Antibody Fv variants against a DUF4140 domain-containing protein

The target is a DUF4140 domain-containing protein from Actinomycetes.

Target (residues written without a prefix): MNARRHRPALGIVELAVDPSDVDRETYPVRMRLTRPLTPYEVDGLAVSEPGLRSEGDAIVLPHARLDDVAREVDQWTARLERVQARAHELEGETWMADERRLAEQGRHGSHLRSQQVDDRGLH

Starting Fv (heavy chain H: and light chain L:, each numbered sequentially): VH: QVQLQESGPGLVKPSETLSLTCTVSGFSLSFYFWHWVRQAPGKGLEWLGVIFSSGKTYYNTPFTSRLTISVDTSKNQFSLKLSSVTAADTAVYYCAREYRAGIVHWGQGTLVTVSS VL: EIVLTQSPDFQSVTPKEKVTITCRASQSVSINLHWYQQKPDQSPKLLIKHASTLVSGIPSRFSGSGSGTDFTLTINSLEAEDAATYYCQQYSINPNTFGQGTKLEIK

Backbone model:
Amino acid sequence: MNARRHRPALGIVELAVDPSDVDRETYPVRMRLTRPLTPYEVDGLAVSEPGLRSEGDAIVLPHARLDDVAREVDQWTARLERVQARAHELEGETWMADERRLAEQGRHGSHLRSQQVDDRGLH
Amino acid sequence: QVQLQESGPGLVKPSETLSLTCTVSGFSLSFYFWHWVRQAPGKGLEWLGVIFSSGKTYYNTPFTSRLTISVDTSKNQFSLKLSSVTAADTAVYYCAREYRAGIVHWGQGTLVTVSS
Amino acid sequence: EIVLTQSPDFQSVTPKEKVTITCRASQSVSINLHWYQQKPDQSPKLLIKHASTLVSGIPSRFSGSGSGTDFTLTINSLEAEDAATYYCQQYSINPNTFGQGTKLEIK
Repeated sequence: MNARRHRPALGIVELAVDPSDVDRETYPVRMRLTRPLTPYEVDGLAVSEPGLRSEGDAIVLPHARLDDVAREVDQWTARLERVQARAHELEGETWMADERRLAEQGRHGSHLRSQQVDDRGLH
Repeated sequence: QVQLQESGPGLVKPSETLSLTCTVSGFSLSFYFWHWVRQAPGKGLEWLGVIFSSGKTYYNTPFTSRLTISVDTSKNQFSLKLSSVTAADTAVYYCAREYRAGIVHWGQGTLVTVSS
Repeated sequence: EIVLTQSPDFQSVTPKEKVTITCRASQSVSINLHWYQQKPDQSPKLLIKHASTLVSGIPSRFSGSGSGTDFTLTINSLEAEDAATYYCQQYSINPNTFGQGTKLEIK
């Protein structure tokens, strides 16, 4: 639906590790989320956090420690907030590109406007 | 092509408010992440804060009580206000745009001197 | 907050030589570390994103590596125009922080 108006905030509901990994210096930590990422949020994660992966309703931190992640939940919440904001901006980029393409098709190659202006406050 | 230009007074008296405006040309402020970064003479880069197109802001810790970053989409501008300045706030101030997670587009920078 | 410590602070270098600059983070930042170049009286320029991803248009003699706390910027076969100050930046953990800078000058 709409990225900014009605999406529930991403939150962390649990942290999970494979018990066989915990004797390493670092290991994968799985952050289960309040909901799955939207497709644009998956793209936003890839742009902002290319070292992480989404898996269903979770994000995997491949080189972390459970205690560190648990202690830094507020920082992770802020990083997820950035991912949501990135998703909104990627969706907006797609929307602007589609508008430009449709305007070009409507002009049938004549290109009557030298600059497209959108009433959402751009020049 | 995106261009950013800082404007504002180059001289500010101690205890007053430093106010700068970044004018963006080439496309809309309705998207992306917009940063302020400063550099004291002869020193390194210091991140001040960022505003998202949504209006959400994040500030560097020492500035949380003194710094405000805001957006005026009708003028395609975003602004910095830093209250209660001292000589330690003398610096070149850059506005910048984050694109694809990196700070890619920078203004030229404007020197602000805090002096009596 | 994350402190980034660069080494060396200053280096006088000869053209065509390999130059290595390090950045050490006070706690893990995964690969969320960028490198910038700043020439005198100019704005910073992004070189490398996320430890090792070379930005489009940046010469291939620049490369980056590392993860966690230890990161390296390498210039293979230094050129005269590479004389500049280099900064690392971590961006995903608030507040964003920069290293103190490494100044390279040509002998």

All structures and binding effects here are predictions, not measurements, and may be mistaken.

1. With H:F33->L in CDR-H1 and L:Y91->E in CDR-L3, the design is predicted to bind better than the start. The leucine keeps only A85 of the four helical residues that H:F33 touches. L:Y91 packs against R82 and hydrogen-bonds to it and the S48 backbone, whereas L:E91 forms salt bridges with R82 and R86. Matching those arginines with an acid plausibly helps, but the pose also shifts and neither mutation is tested alone. This design becomes the baseline.

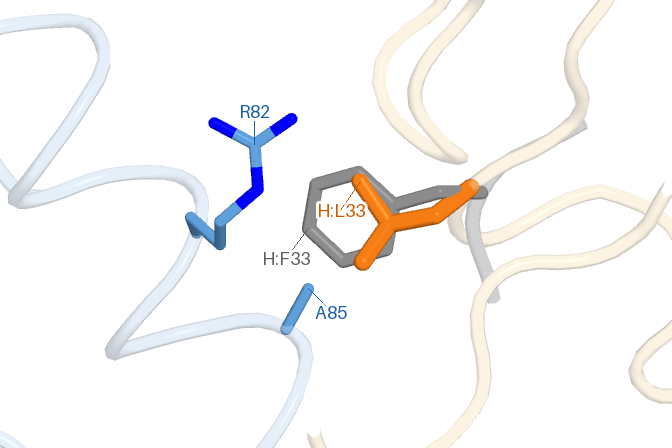
H:F33->L beside R82 and A85, with the old binder laid onto the new pose, the old side chain gray, the new one orange and target residues blue. Throughout, dashed lines are the polar contacts of just the one model drawn; some don't hold up in repeat predictions, and the text doesn't count them.

2. H:Y58->F in CDR-H2 and L:I31->M in CDR-L1 come out behind in the prediction. The methionine rests against P50 just as the isoleucine does. H:F58 still meets A78 but lacks the hydroxyl that hydrogen-bonds to E81, which seems the likelier cost. The baseline stands.

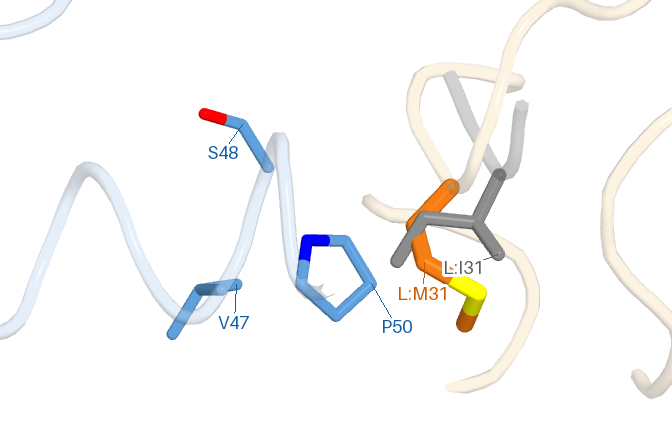
L:I31->M with target residues V47, S48 and P50.

3. The CDR-L1 pair L:I31->Y and L:N32->R is expected to give a much weaker binder and is dropped. The tyrosine loses the contact with P50. L:R32 trades a hydrogen bond to the S48 backbone for a salt bridge with E49, but it also lies against R79, where repulsion between like charges may outweigh that gain.

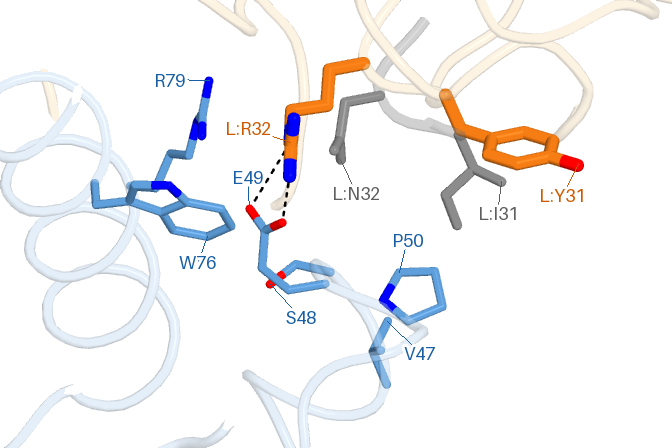
L:N32->R and L:I31->Y with target residues V47 to P50, W76 and R79.

4. H:L29->E in CDR-H1 and H:Y99->T in CDR-H3 are predicted to impair binding, so neither is kept. Position H:29 has no stable target contact in either form. H:Y99 packs against E93 and hydrogen-bonds to it, while the short threonine only grazes R86 and E89. The backbone hydrogen bond from H:R100 to R86 also goes, suggesting a looser hold by CDR-H3.

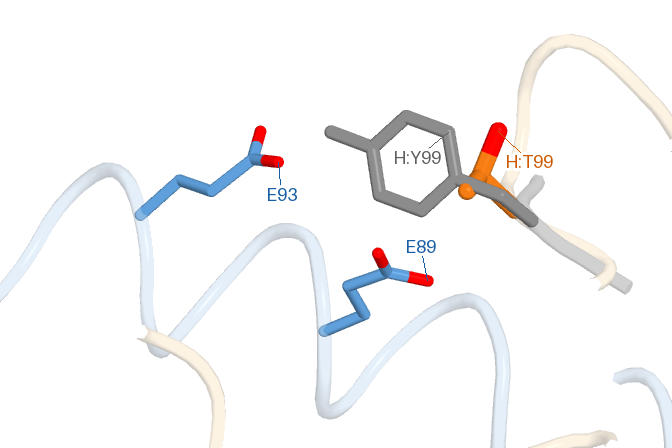
H:Y99->T with target residues E89 and E93.

5. H:Y99->K with L:I31->R leaves predicted binding about the same, and the baseline stays. The lysine gives up the tyrosine's hydrogen bond and packing at E93, while L:R31 still meets P50. H:R100 gains a salt bridge with E89 and L:H50 settles against V47, which may compensate.

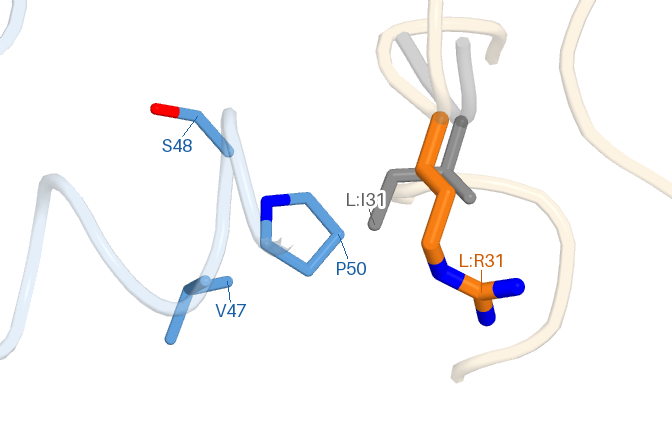
L:I31->R with target residues V47, S48 and P50.

6. The design with H:R100->D in CDR-H3 and L:H50->I in CDR-L2 is predicted to bind far worse and is set aside. It has no reliable pose from which to read contacts. In the baseline, L:H50 only brushes the target, whereas H:R100 forms a salt bridge with E93, so placing an acid opposite that glutamate is the more probable cause.

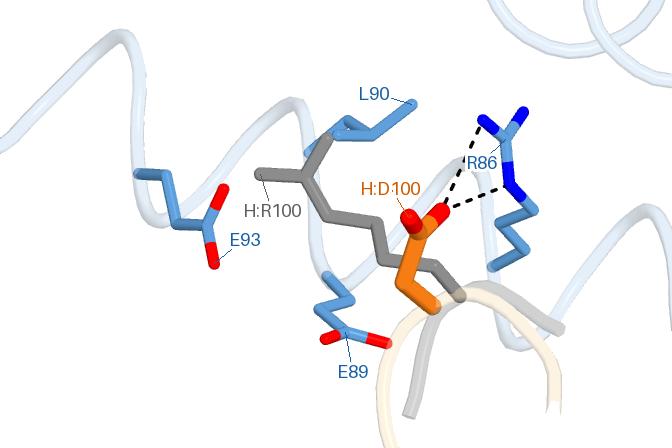
H:R100->D with target residues R86, E89, L90 and E93.

7. Combining H:Y99->L with L:N94->L in CDR-L3 is expected to make a weaker binder, and the pair is not kept. H:L99 packs against E89 but cannot replace the hydrogen bond to E93. L:L94 retains the backbone hydrogen bond to Q75, although its neighbour L:I93 loses contact with that residue. Either loss could contribute.

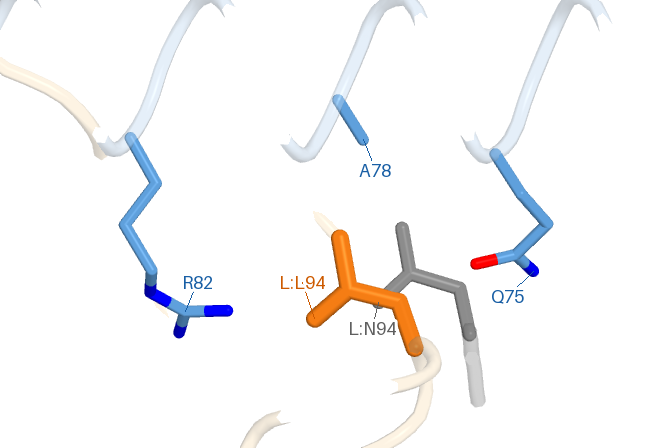
L:N94->L with target residues Q75, A78 and R82.

8. H:E98->S in CDR-H3 and L:I93->Y in CDR-L3 fall far behind in the prediction and are discarded. Where this design sits on the target is uncertain. In the baseline, H:E98 pairs with both R82 and R86, and a neutral serine cannot supply those salt bridges. That probably matters, though the bulky tyrosine may also fit poorly where L:I93 meets Q75.

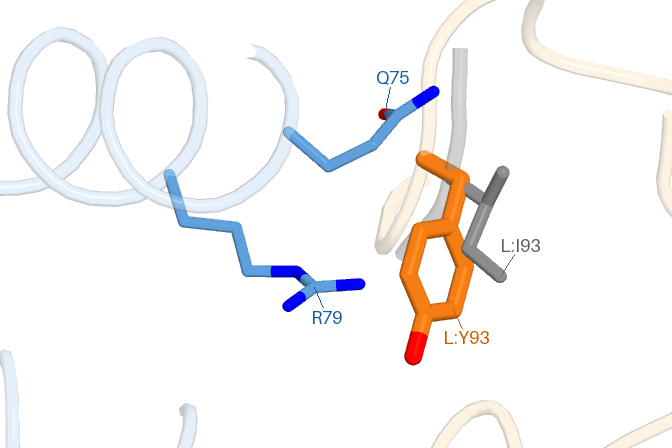
L:I93->Y with target residues Q75 and R79, the variant laid onto the baseline pose.

9. Together, H:L29->K and L:I93->H are predicted to improve binding, and both enter the baseline. The histidine keeps the packing against Q75 and adds a hydrogen bond to R79, which an isoleucine side chain cannot make. This may account for the gain, despite the loss of the H:R100 backbone bond to R86. H:K29 makes no lasting target contact, so contacts do not explain any share it has.

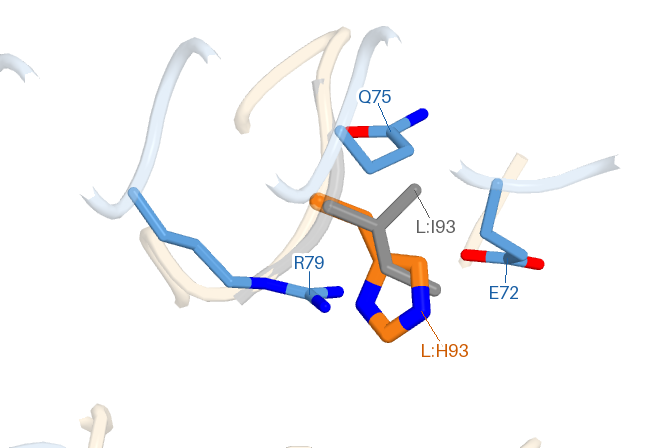
L:I93->H with target residues E72, Q75 and R79.

10. H:Y32->G in CDR-H1 and L:N96->F in CDR-L3 come out ahead in the prediction and are carried forward. H:Y32 has no stable contact in the baseline, and the glycine only skims E89. L:F96 replaces a hydrogen bond to R82 with packing, a common arrangement for an aromatic ring and an arginine. L:E91 loses its hold on R82, but H:F52 gains A85 and H:R100 recovers its backbone bond to R86. A closer overall fit along the helix may be responsible.

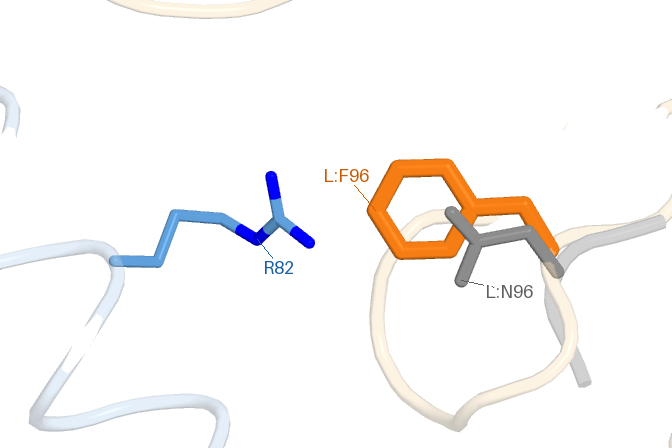
L:N96->F with target residue R82.

11. H:Y58->F, now paired with H:R97->S in CDR-H3, is predicted to bind much worse than the new baseline, which stands. The hydrogen bond to E81 disappears as in design 2. The serine also gives up the salt bridge of H:R97 with E89, and H:E98 loses its own with R82. These added losses could explain the larger drop.

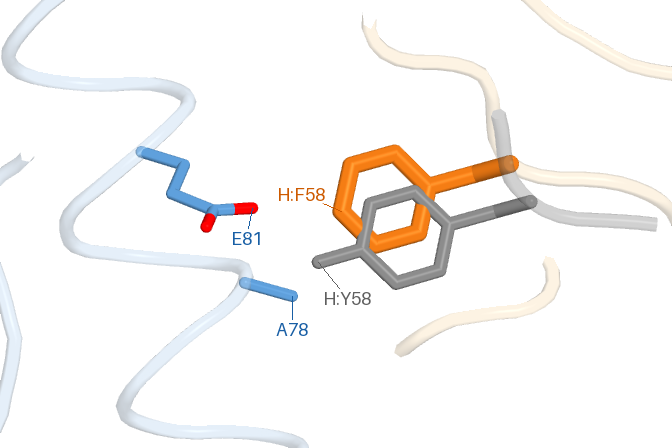
H:Y58->F with target residues A78 and E81.

12. H:R100->Y and L:N94->L are predicted to impair binding greatly, and both are dropped. Their backbone hydrogen bonds, to R86 and Q75 respectively, survive. The tyrosine leans on L90 but forfeits the salt bridge with E93, and L:E91 loses its bridge with R86. New packing apparently does not repay the lost charge pairs, in keeping with design 6.

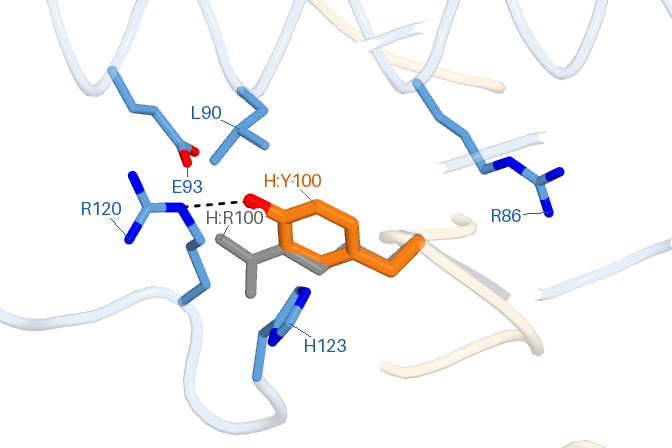
H:R100->Y with target residues including R86, L90 and E93.

13. With H:L33->R and H:Y99->W, the design is expected to be a far weaker binder, so the baseline is unchanged. No dependable pose emerges, leaving only the old contacts as a guide. H:L33 rests on A85, between R82 and R86, where another arginine would probably be repelled. The larger tryptophan may also disturb the fit that H:Y99 has with E89 and E93.

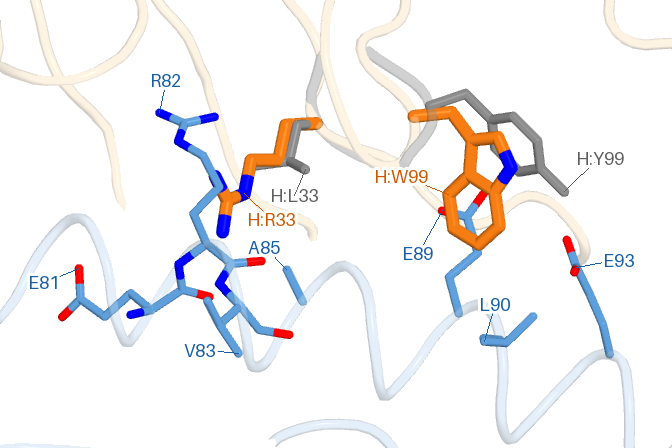
H:Y99->W and H:L33->R with target residues including R82, A85, E89 and E93, the variant laid onto the baseline pose.

14. L:S30->D in CDR-L1 and L:S92->N in CDR-L3 come out far behind in the prediction and are not retained. L:S30 hardly reaches P50, while the aspartate brings a negative charge close to E49. L:N92 keeps the backbone hydrogen bond to R79 but loses the serine's side-chain bond. The pose shifts, separating L:H93 from its hydrogen bond with R79, H:R97 from its salt bridge with E89, and H:F31 from H88. Repulsion and lost bonds may both contribute.

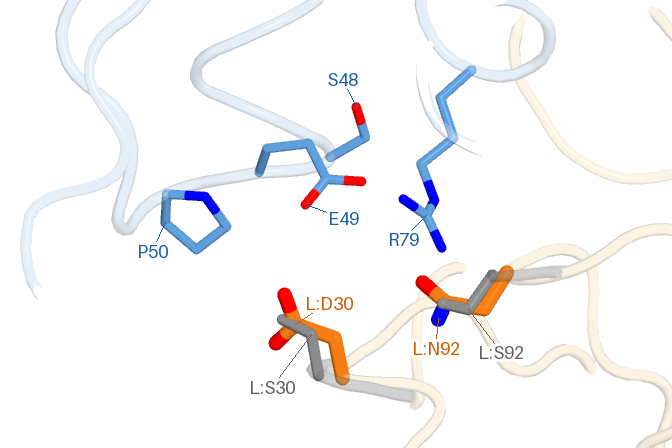
L:S92->N and L:S30->D with target residues S48, E49, P50 and R79.

15. The design carrying H:L33->D and H:Y58->T is predicted to bind far worse and is rejected. It cannot be placed on the target with confidence. Aspartate puts a charge where leucine covers the nonpolar A85, and threonine is probably too short to reach A78 and E81 as the tyrosine does. Alongside design 13, this suggests that neither charge suits H:33, though each is tested with a second mutation.

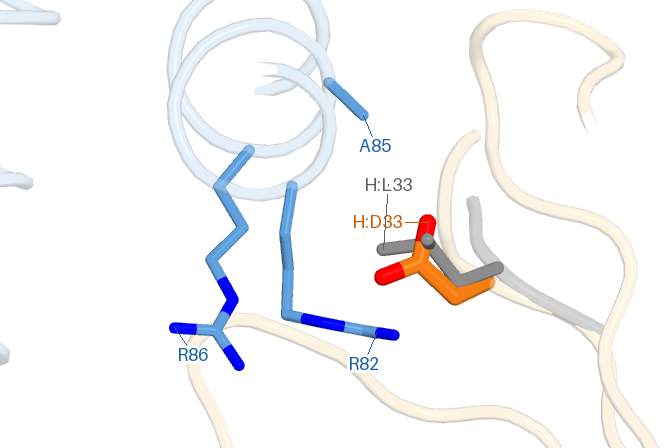
H:L33->D with target residues R82, A85 and R86, the variant laid onto the baseline pose.

Design 10 ranks highest in the series and is predicted to bind far better than the start, with a confidently modelled interface. It carries H:L29->K, H:Y32->G, H:F33->L, L:Y91->E, L:I93->H and L:N96->F.

Its sequence: VH: QVQLQESGPGLVKPSETLSLTCTVSGFSKSFGLWHWVRQAPGKGLEWLGVIFSSGKTYYNTPFTSRLTISVDTSKNQFSLKLSSVTAADTAVYYCAREYRAGIVHWGQGTLVTVSS VL: EIVLTQSPDFQSVTPKEKVTITCRASQSVSINLHWYQQKPDQSPKLLIKHASTLVSGIPSRFSGSGSGTDFTLTINSLEAEDAATYYCQQESHNPFTFGQGTKLEIK

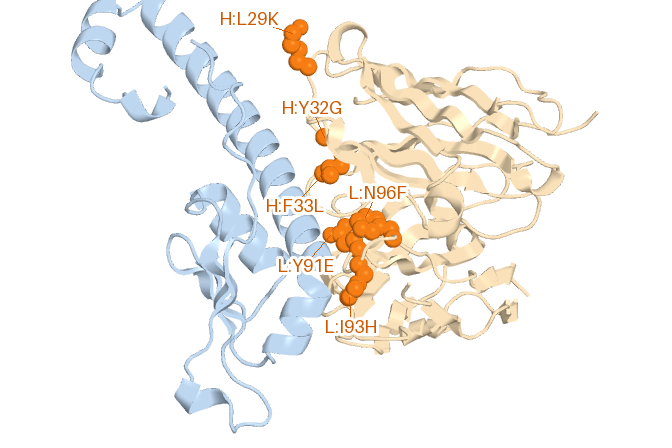
The whole final complex, with the target pale blue, the binder pale orange and side chains that differ from the start as orange spheres.

The predictions favor a binder that matches the charges along the target's helix from Q75 to E93, although paired mutations make each position's role an inference. Acids at H:98 and L:91 meet the basic R82 and R86 patch, while arginines at H:97 and H:100 pair with E89 and E93. Tyrosines at H:58 and H:99 combine packing with hydrogen bonds to E81 and E93, though lysine at H:99 is tolerated in one pairing. Nonpolar side chains suit the contacts between and beside these: leucine at H:33 on A85, and phenylalanines at H:31, H:52 and L:96. Near R79, the predictions prefer hydrogen-bonding partners, serine at L:92 and histidine at L:93.

They disfavor removing the CDR-H3 charges, losing the H:Y58 hydroxyl, putting a charge at H:33, or bringing like charges together, as with an acid at L:30 beside E49 or an arginine at L:32 beside R79.